Interviewer: The target is an SRCR domain-containing protein from Nitunavirus, or possibly one domain of it, and the binder is a nanobody, numbered sequentially along its chain.

Target sequence: MDKLKEIEIIKVAMFNYLTNQEETLRLLQESGKDASGLIEWRRDTADVYSKVCEKYWNLKWQRDEESEEDTV

Starting design: QVQLQESGGGLVQAGESLRLSCAASGGLFSIAVMGWFRQAPGKEREFVASIRWFGDTTYAMDFVKGRFTISRDNSKNTLYLQMNSLKPEDTAVYYCAASSGSRLSRREEDYDYWGQGTQVTVSS

Computed backbone of the complex, before any changes:
Amino acid sequence: MDKLKEIEIIKVAMFNYLTNQEETLRLLQESGKDASGLIEWRRDTADVYSKVCEKYWNLKWQRDEESEEDTV
Amino acid sequence: QVQLQESGGGLVQAGESLRLSCAASGGLFSIAVMGWFRQAPGKEREFVASIRWFGDTTYAMDFVKGRFTISRDNSKNTLYLQMNSLKPEDTAVYYCAASSGSRLSRREEDYDYWGQGTQVTVSS
Repeated sequence: MDKLKEIEIIKVAMFNYLTNQEETLRLLQESGKDASGLIEWRRDTADVYSKVCEKYWNLKWQRDEESEEDTV
Repeated sequence: QVQLQESGGGLVQAGESLRLSCAASGGLFSIAVMGWFRQAPGKEREFVASIRWFGDTTYAMDFVKGRFTISRDNSKNTLYLQMNSLKPEDTAVYYCAASSGSRLSRREEDYDYWGQGTQVTVSS
């Protein structure tokens, strides 16, 4: 599997995970339940997502430069 | 793919407040950072502020610190810019932008997707 495709799949999976975590956090807080563990875990997960996004962007940038000969 | 639509612009008097919105749709999983730029008549487009889509990390230019607040609501896929204490020099077209990379960049070229802009006019 192409490395760019692998990191994109991971990026998309983490996006969906973080979106679901945010919804869960909202529901816990609205019902007055303790959300402190999820708040901490989500913070760490968001930091990991940022690293995945940066790796994706750097790889995509390099790939785009390597293939620019095909556009003229 | 990702589509961005700004709203909330208009005519206000100096000292007043205005909140801009940017609705994001399509390919949302491509978004890691969103930001605001602005372009005054006859000037280059300039960076205002940016925010990570997950987490609360923000970056803003000094000329707007304390007056403008960038925020997001992921349940509505919407980016906001709260603009307080508006001055005539804030008059510009305001653009929403998004990037698939995590860098809170001031550079236009680091943003992959752009809205069409919303006019903000501040009269004295």

How does the design sit?

Designer: Against a helical surface. In CDR1, Phe29 lies on target Val12 and Phe15, while the backbone hydrogen-bonds to target Lys11 and Tyr49. CDR2 also covers Phe15, CDR3 reaches target Ser50, Glu54, Tyr56 and Trp57, and framework Arg72 and Asn74 meet target Glu22. Every structure and binding outcome here is a computed prediction, not a measurement.

Interviewer: Binder Phe54, in CDR2, rests against target Phe15, Leu18 and Tyr49. Does binding get worse or better with F54Y?

Designer: Far worse, most likely. No reliable pose emerges, but the added hydroxyl may be hard to accommodate in this largely hydrophobic patch.

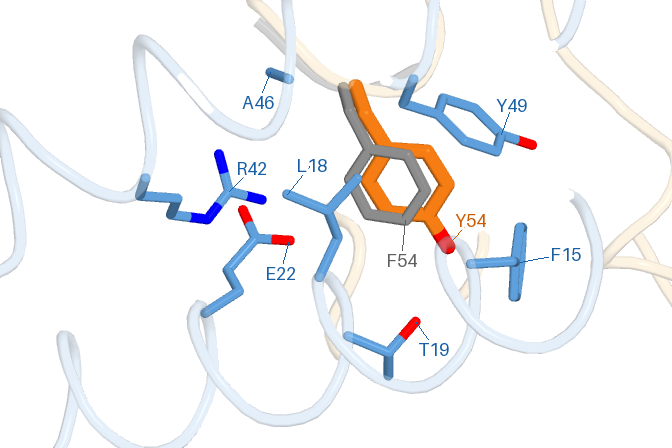
F54Y laid onto the earlier pose near target Phe15, Leu18 and Tyr49, with the old side chain gray, the new one orange and target residues blue. The close-ups each come from a single predicted structure, whose polar contacts are dashed; the text follows the consensus of the predictions, so the two can differ.

Interviewer: Gly101, in CDR3, only grazes target Cys53, Glu54 and Trp57. Briefly: G101R and binding?

Designer: Essentially no predicted effect, so it is not kept. The arginine forms a salt bridge with Glu54 and lies on Trp57, but binder Ser30 and Ser100 lose contacts, perhaps cancelling the gain.

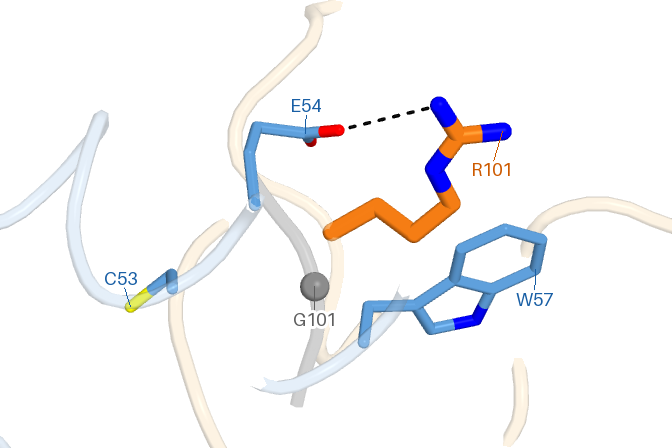
G101R beside target Cys53, Glu54 and Trp57.

Interviewer: The backbone of Ser30, in CDR1, hydrogen-bonds to target Lys11. Would S30D strengthen the grip?

Designer: No, the predicted grip weakens. An acid near a lysine sounds attractive, but the pose is too uncertain to show what happens.

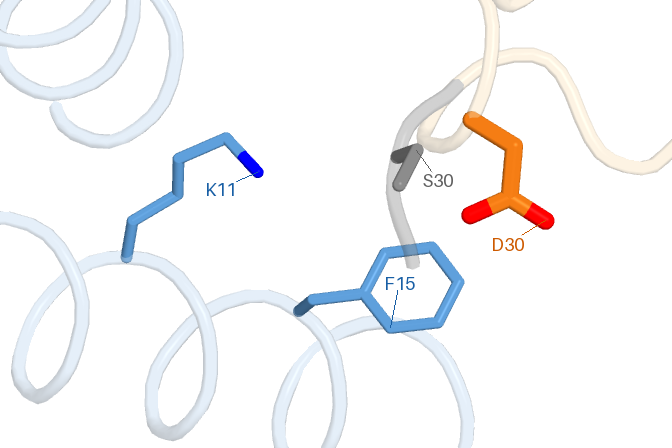
S30D near target Lys11 and Phe15.

Interviewer: F54Y/D112N pairs the tyrosine with an edit to CDR3's Asp112, which leans on target Trp57. How does predicted affinity change?

Designer: It falls steeply, leaving no trustworthy pose. F54Y does that alone, so we learn little about Asn112.

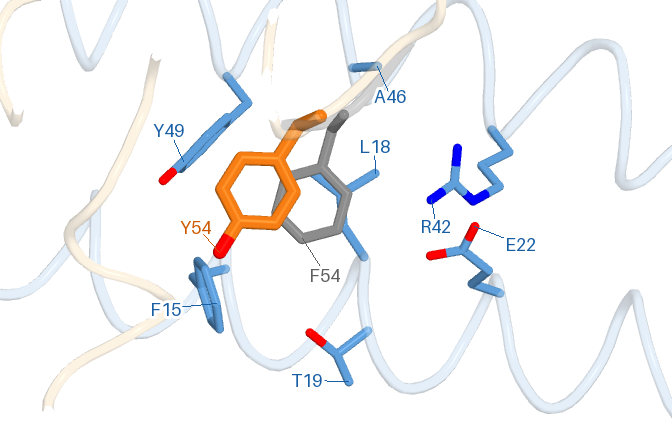
The F54Y edit of this pair, laid onto the earlier pose near target Phe15, Leu18 and Tyr49.

Interviewer: Ser102, in CDR3, hydrogen-bonds to target Ser50 and Glu54. Does F54Y/S102G bind less well than the running best?

Designer: Yes, less well, by prediction, and the placement is uncertain. The drop is smaller than with F54Y alone, hinting that Ser102's side chain is dispensable.

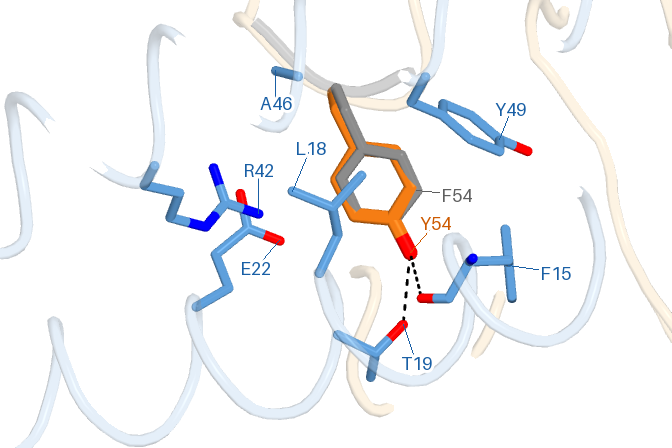
The F54Y edit of this pair, near target Phe15, Leu18 and Tyr49.

Interviewer: Arg52, in CDR2, just brushes target Ser50. Is binding worse or better with R52N?

Designer: Much worse, most likely, with no dependable pose. So slight a contact doesn't explain it; the arginine may support the loop or supply useful charge.

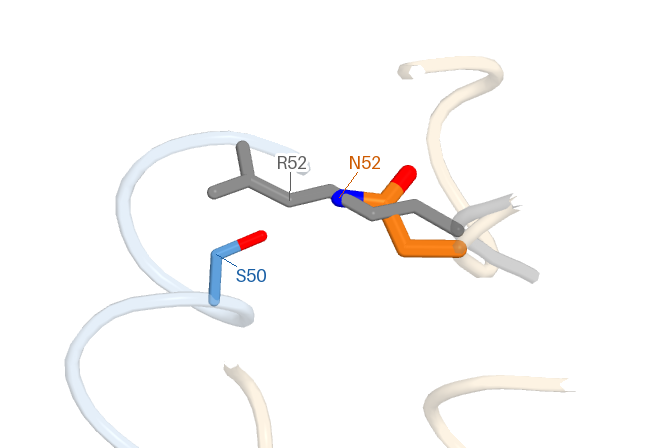
R52N laid onto the earlier pose beside target Ser50.

Interviewer: Leu28, in CDR1, hardly meets target Phe15, while Phe54 sits against it. Briefly: L28I/F54S and binding?

Designer: The pair badly impairs predicted binding, and no clear pose forms. Serine would leave the hydrophobic patch largely uncovered, though Ile28 may share the blame.

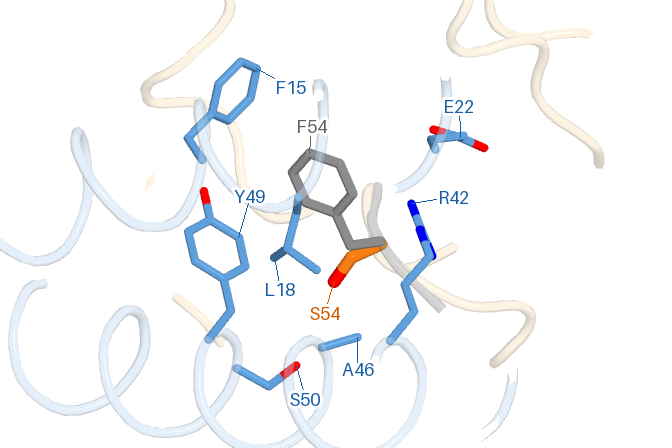
F54S laid onto the earlier pose near target Phe15, Leu18 and Tyr49.

Interviewer: Would F54L/G101S, changing that same phenylalanine and the glycine near target Trp57, tighten the grip?

Designer: No, the modelled grip weakens and the pose is unresolved. Branched leucine may fit poorly, or serine may constrain CDR3; this candidate cannot separate them.

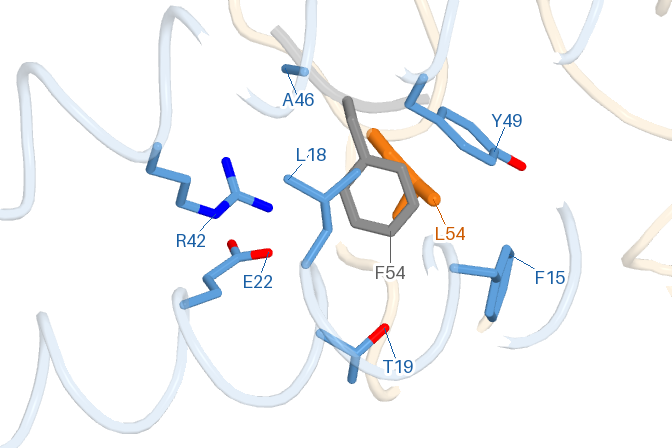
F54L near target Phe15, Leu18 and Tyr49.

Interviewer: Phe29 touches target Val12 and Phe15, and its backbone bonds to Lys11. Describe the change in predicted affinity from F29W.

Designer: It rises, and this becomes the running best. Trp29 keeps those contacts, adds packing against target Glu8, Lys11 and Tyr56, and gains a backbone hydrogen bond to Tyr49. The larger ring probably fills the space between helices more completely.

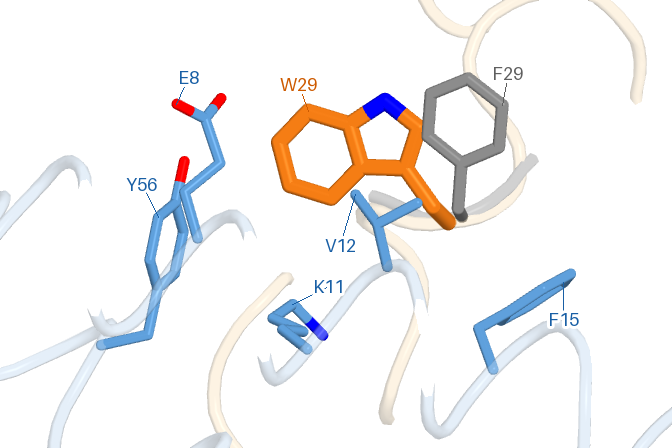
F29W among target Glu8, Lys11, Val12, Phe15 and Tyr56.

Interviewer: With Trp29 in place, Phe54 still meets target Phe15, Leu18 and Tyr49. Does F54Y now bind less well than the running best?

Designer: Yes, far less well, the prediction says. Tyr54 keeps all three contacts and even hydrogen-bonds to target Thr19, so the contacts don't explain the loss. Burying the hydroxyl may cost more than that bond repays.

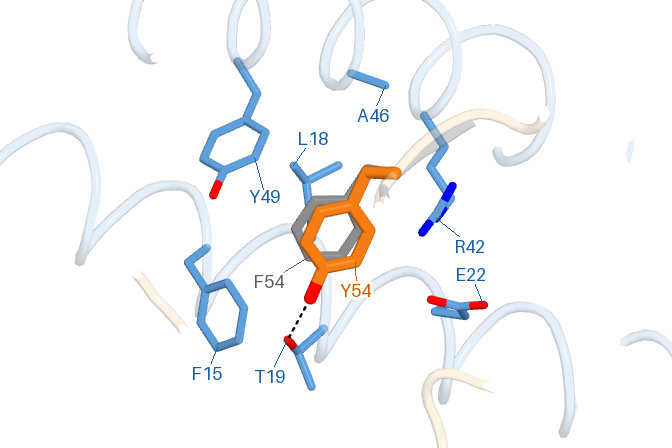
F54Y among target Phe15, Leu18, Thr19 and Tyr49.

Interviewer: Ser30 now only skims target Lys11. Does S30E make binding worse or better?

Designer: Better, most likely, and it is carried forward with Trp29. Glu30 makes a backbone hydrogen bond to Lys11, a hydrogen bond to target Tyr56 and a salt bridge with target Lys60. Its extra length may provide reach that aspartate lacks, although S30D was tested without Trp29.

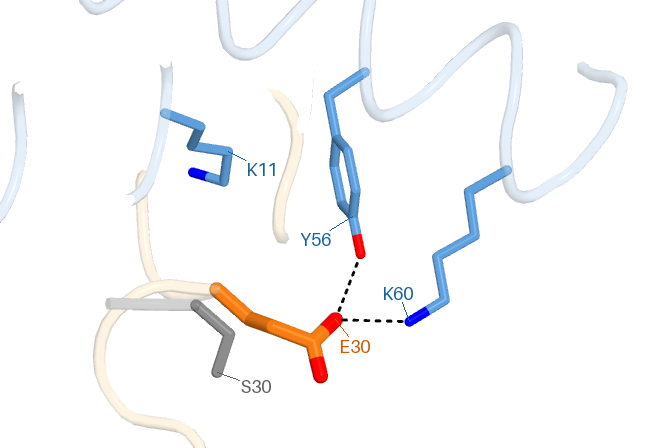
S30E beside target Lys11, Tyr56 and Lys60.

Interviewer: Back to Phe54, on target Phe15, Leu18 and Tyr49. Briefly: F54M and binding?

Designer: No real effect is predicted, so phenylalanine stays. Methionine covers the same three residues and adds a backbone bond to target Arg42, while binder Trp53 loses contact with Phe15. A flexible, nonpolar chain can apparently stand in for the ring.

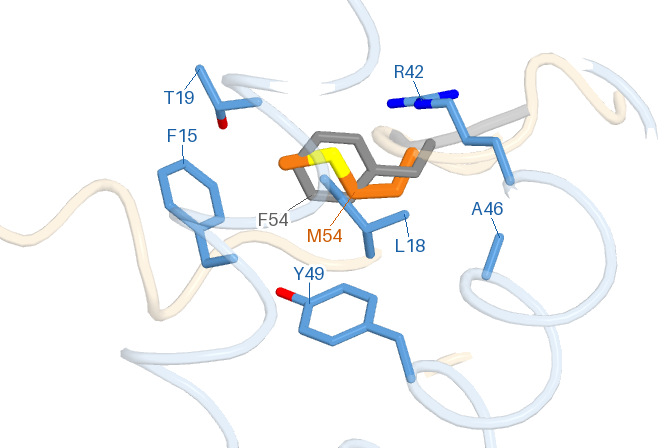
F54M among target Phe15, Leu18, Arg42 and Tyr49.

Interviewer: Ser102 still bonds to target Ser50 and Glu54. Would S102T strengthen the hold?

Designer: No, it is expected to weaken it. Threonine keeps Ser50 and touches target Cys53, but both hydrogen bonds to Glu54 go. Its extra methyl may push the loop out of position.

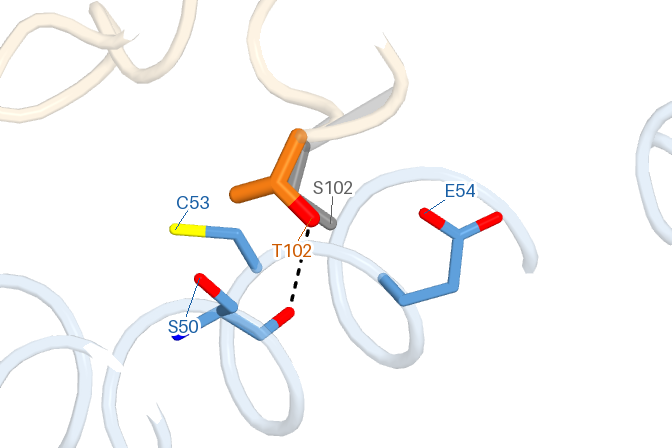
S102T beside target Ser50, Cys53 and Glu54.

Interviewer: In CDR3, Ser100 touches target Tyr56 and hydrogen-bonds to Trp61, while Arg107 sits near a like charge, target Arg63. What does S100N/R107S do to predicted affinity?

Designer: It falls. Asn100 lies against Tyr56 and Trp57 without the Trp61 bond, and Ser107 makes no lasting contact. Binder Glu30 loses its bond to Lys11 and Arg72 its bridge to Glu22, suggesting a wider shift that neither edit can be blamed for alone.

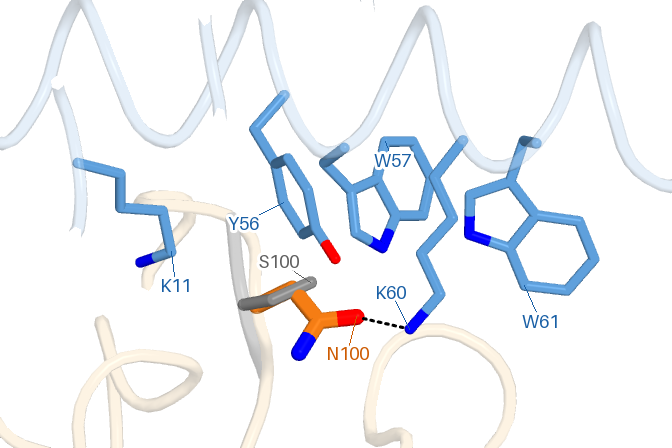
S100N near target Tyr56, Trp57 and Trp61.

Interviewer: Glu30 links target Lys11, Tyr56 and Lys60, and Phe54 covers the hydrophobic patch. Does E30D/F54Q bind less well than the running best?

Designer: Yes, far less well in the model, with no credible pose. Shortening the acid and putting a polar amide on that patch could each contribute.

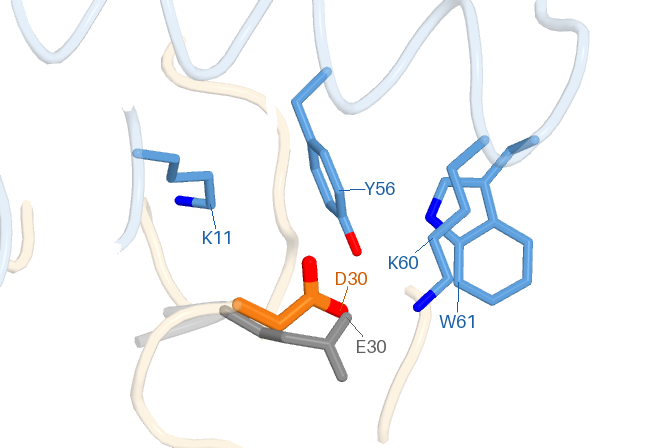
E30D laid onto the earlier pose near target Lys11, Tyr56 and Lys60.

Interviewer: E30Q/W53I alters that glutamate along with CDR2's Trp53, which rests on target Phe15. Worse or better?

Designer: Most likely neither, so the running best stands. Ile53 still meets Phe15, while Gln30 retains only a faint touch on Lys11. Either Glu30's bonds are not essential or isoleucine offsets their loss.

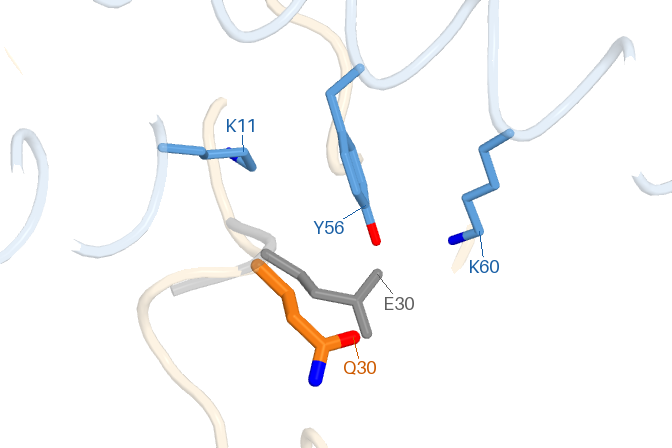
E30Q near target Lys11, Tyr56 and Lys60.

Interviewer: Gly55, in CDR2, has no consistent target contact, and Ser102 bonds to target Ser50 and Glu54. Briefly: G55R/S102G and binding?

Designer: The pair improves predicted binding and is kept. Arg55 lies along target Arg43 and Ala46 and forms a salt bridge with Asp47, despite Arg43's like charge. Gly102 keeps the backbone bond to Glu54. Binder Asp112 and Tyr113 now engage target Lys60, though some contacts go, including Trp53's with Phe15. Arginine may add an anchor while glycine lets CDR3 settle, but neither is tested alone.

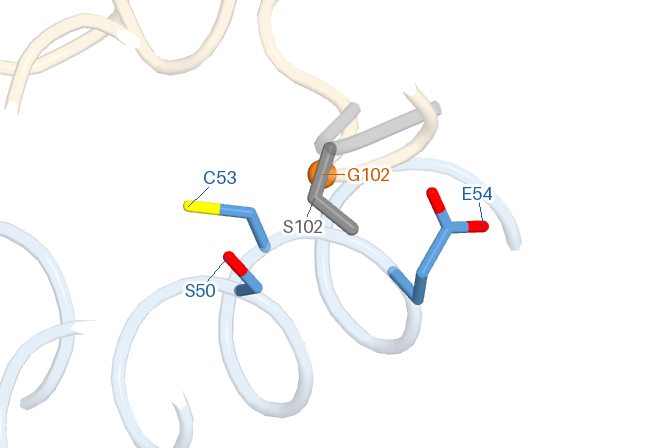
The S102G edit of this pair, beside target Ser50, Cys53 and Glu54.

Interviewer: Which design comes out best overall?

Designer: The one carrying F29W/S30E/G55R/S102G. It is predicted to bind far better than the start, with a confidently modelled interface.

Final design: QVQLQESGGGLVQAGESLRLSCAASGGLWEIAVMGWFRQAPGKEREFVASIRWFRDTTYAMDFVKGRFTISRDNSKNTLYLQMNSLKPEDTAVYYCAASSGGRLSRREEDYDYWGQGTQVTVSS

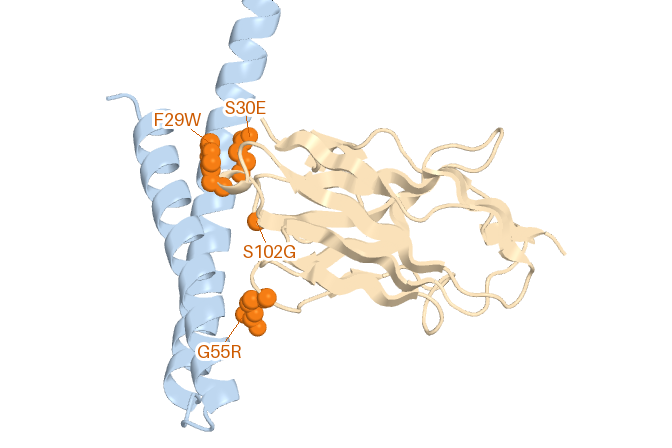
The final complex, with the target pale blue, the binder pale orange and side chains that differ from the start as orange spheres.

Interviewer: What does this target want from a binder?

Designer: The predictions favor two nonpolar anchors: tryptophan at binder position 29, reaching target Val12, Phe15 and Tyr56, and phenylalanine or methionine at 54, against target Phe15, Leu18 and Tyr49.

Around them, they favor matched charges. Binder Glu30 and Asp112 face target Lys60, Arg52 and Arg55 face target Asp47, and framework Arg72 faces target Glu22. Position 102 does well as serine or, alongside Arg55, glycine, both preserving a backbone bond to target Glu54.

They disfavor tyrosine at 54, asparagine at 52, aspartate at 30 and threonine at 102. Serine, glutamine and leucine at 54 also fare poorly, though only tested in pairs. An extra hydrogen bond or salt bridge is not enough by itself to raise predicted affinity.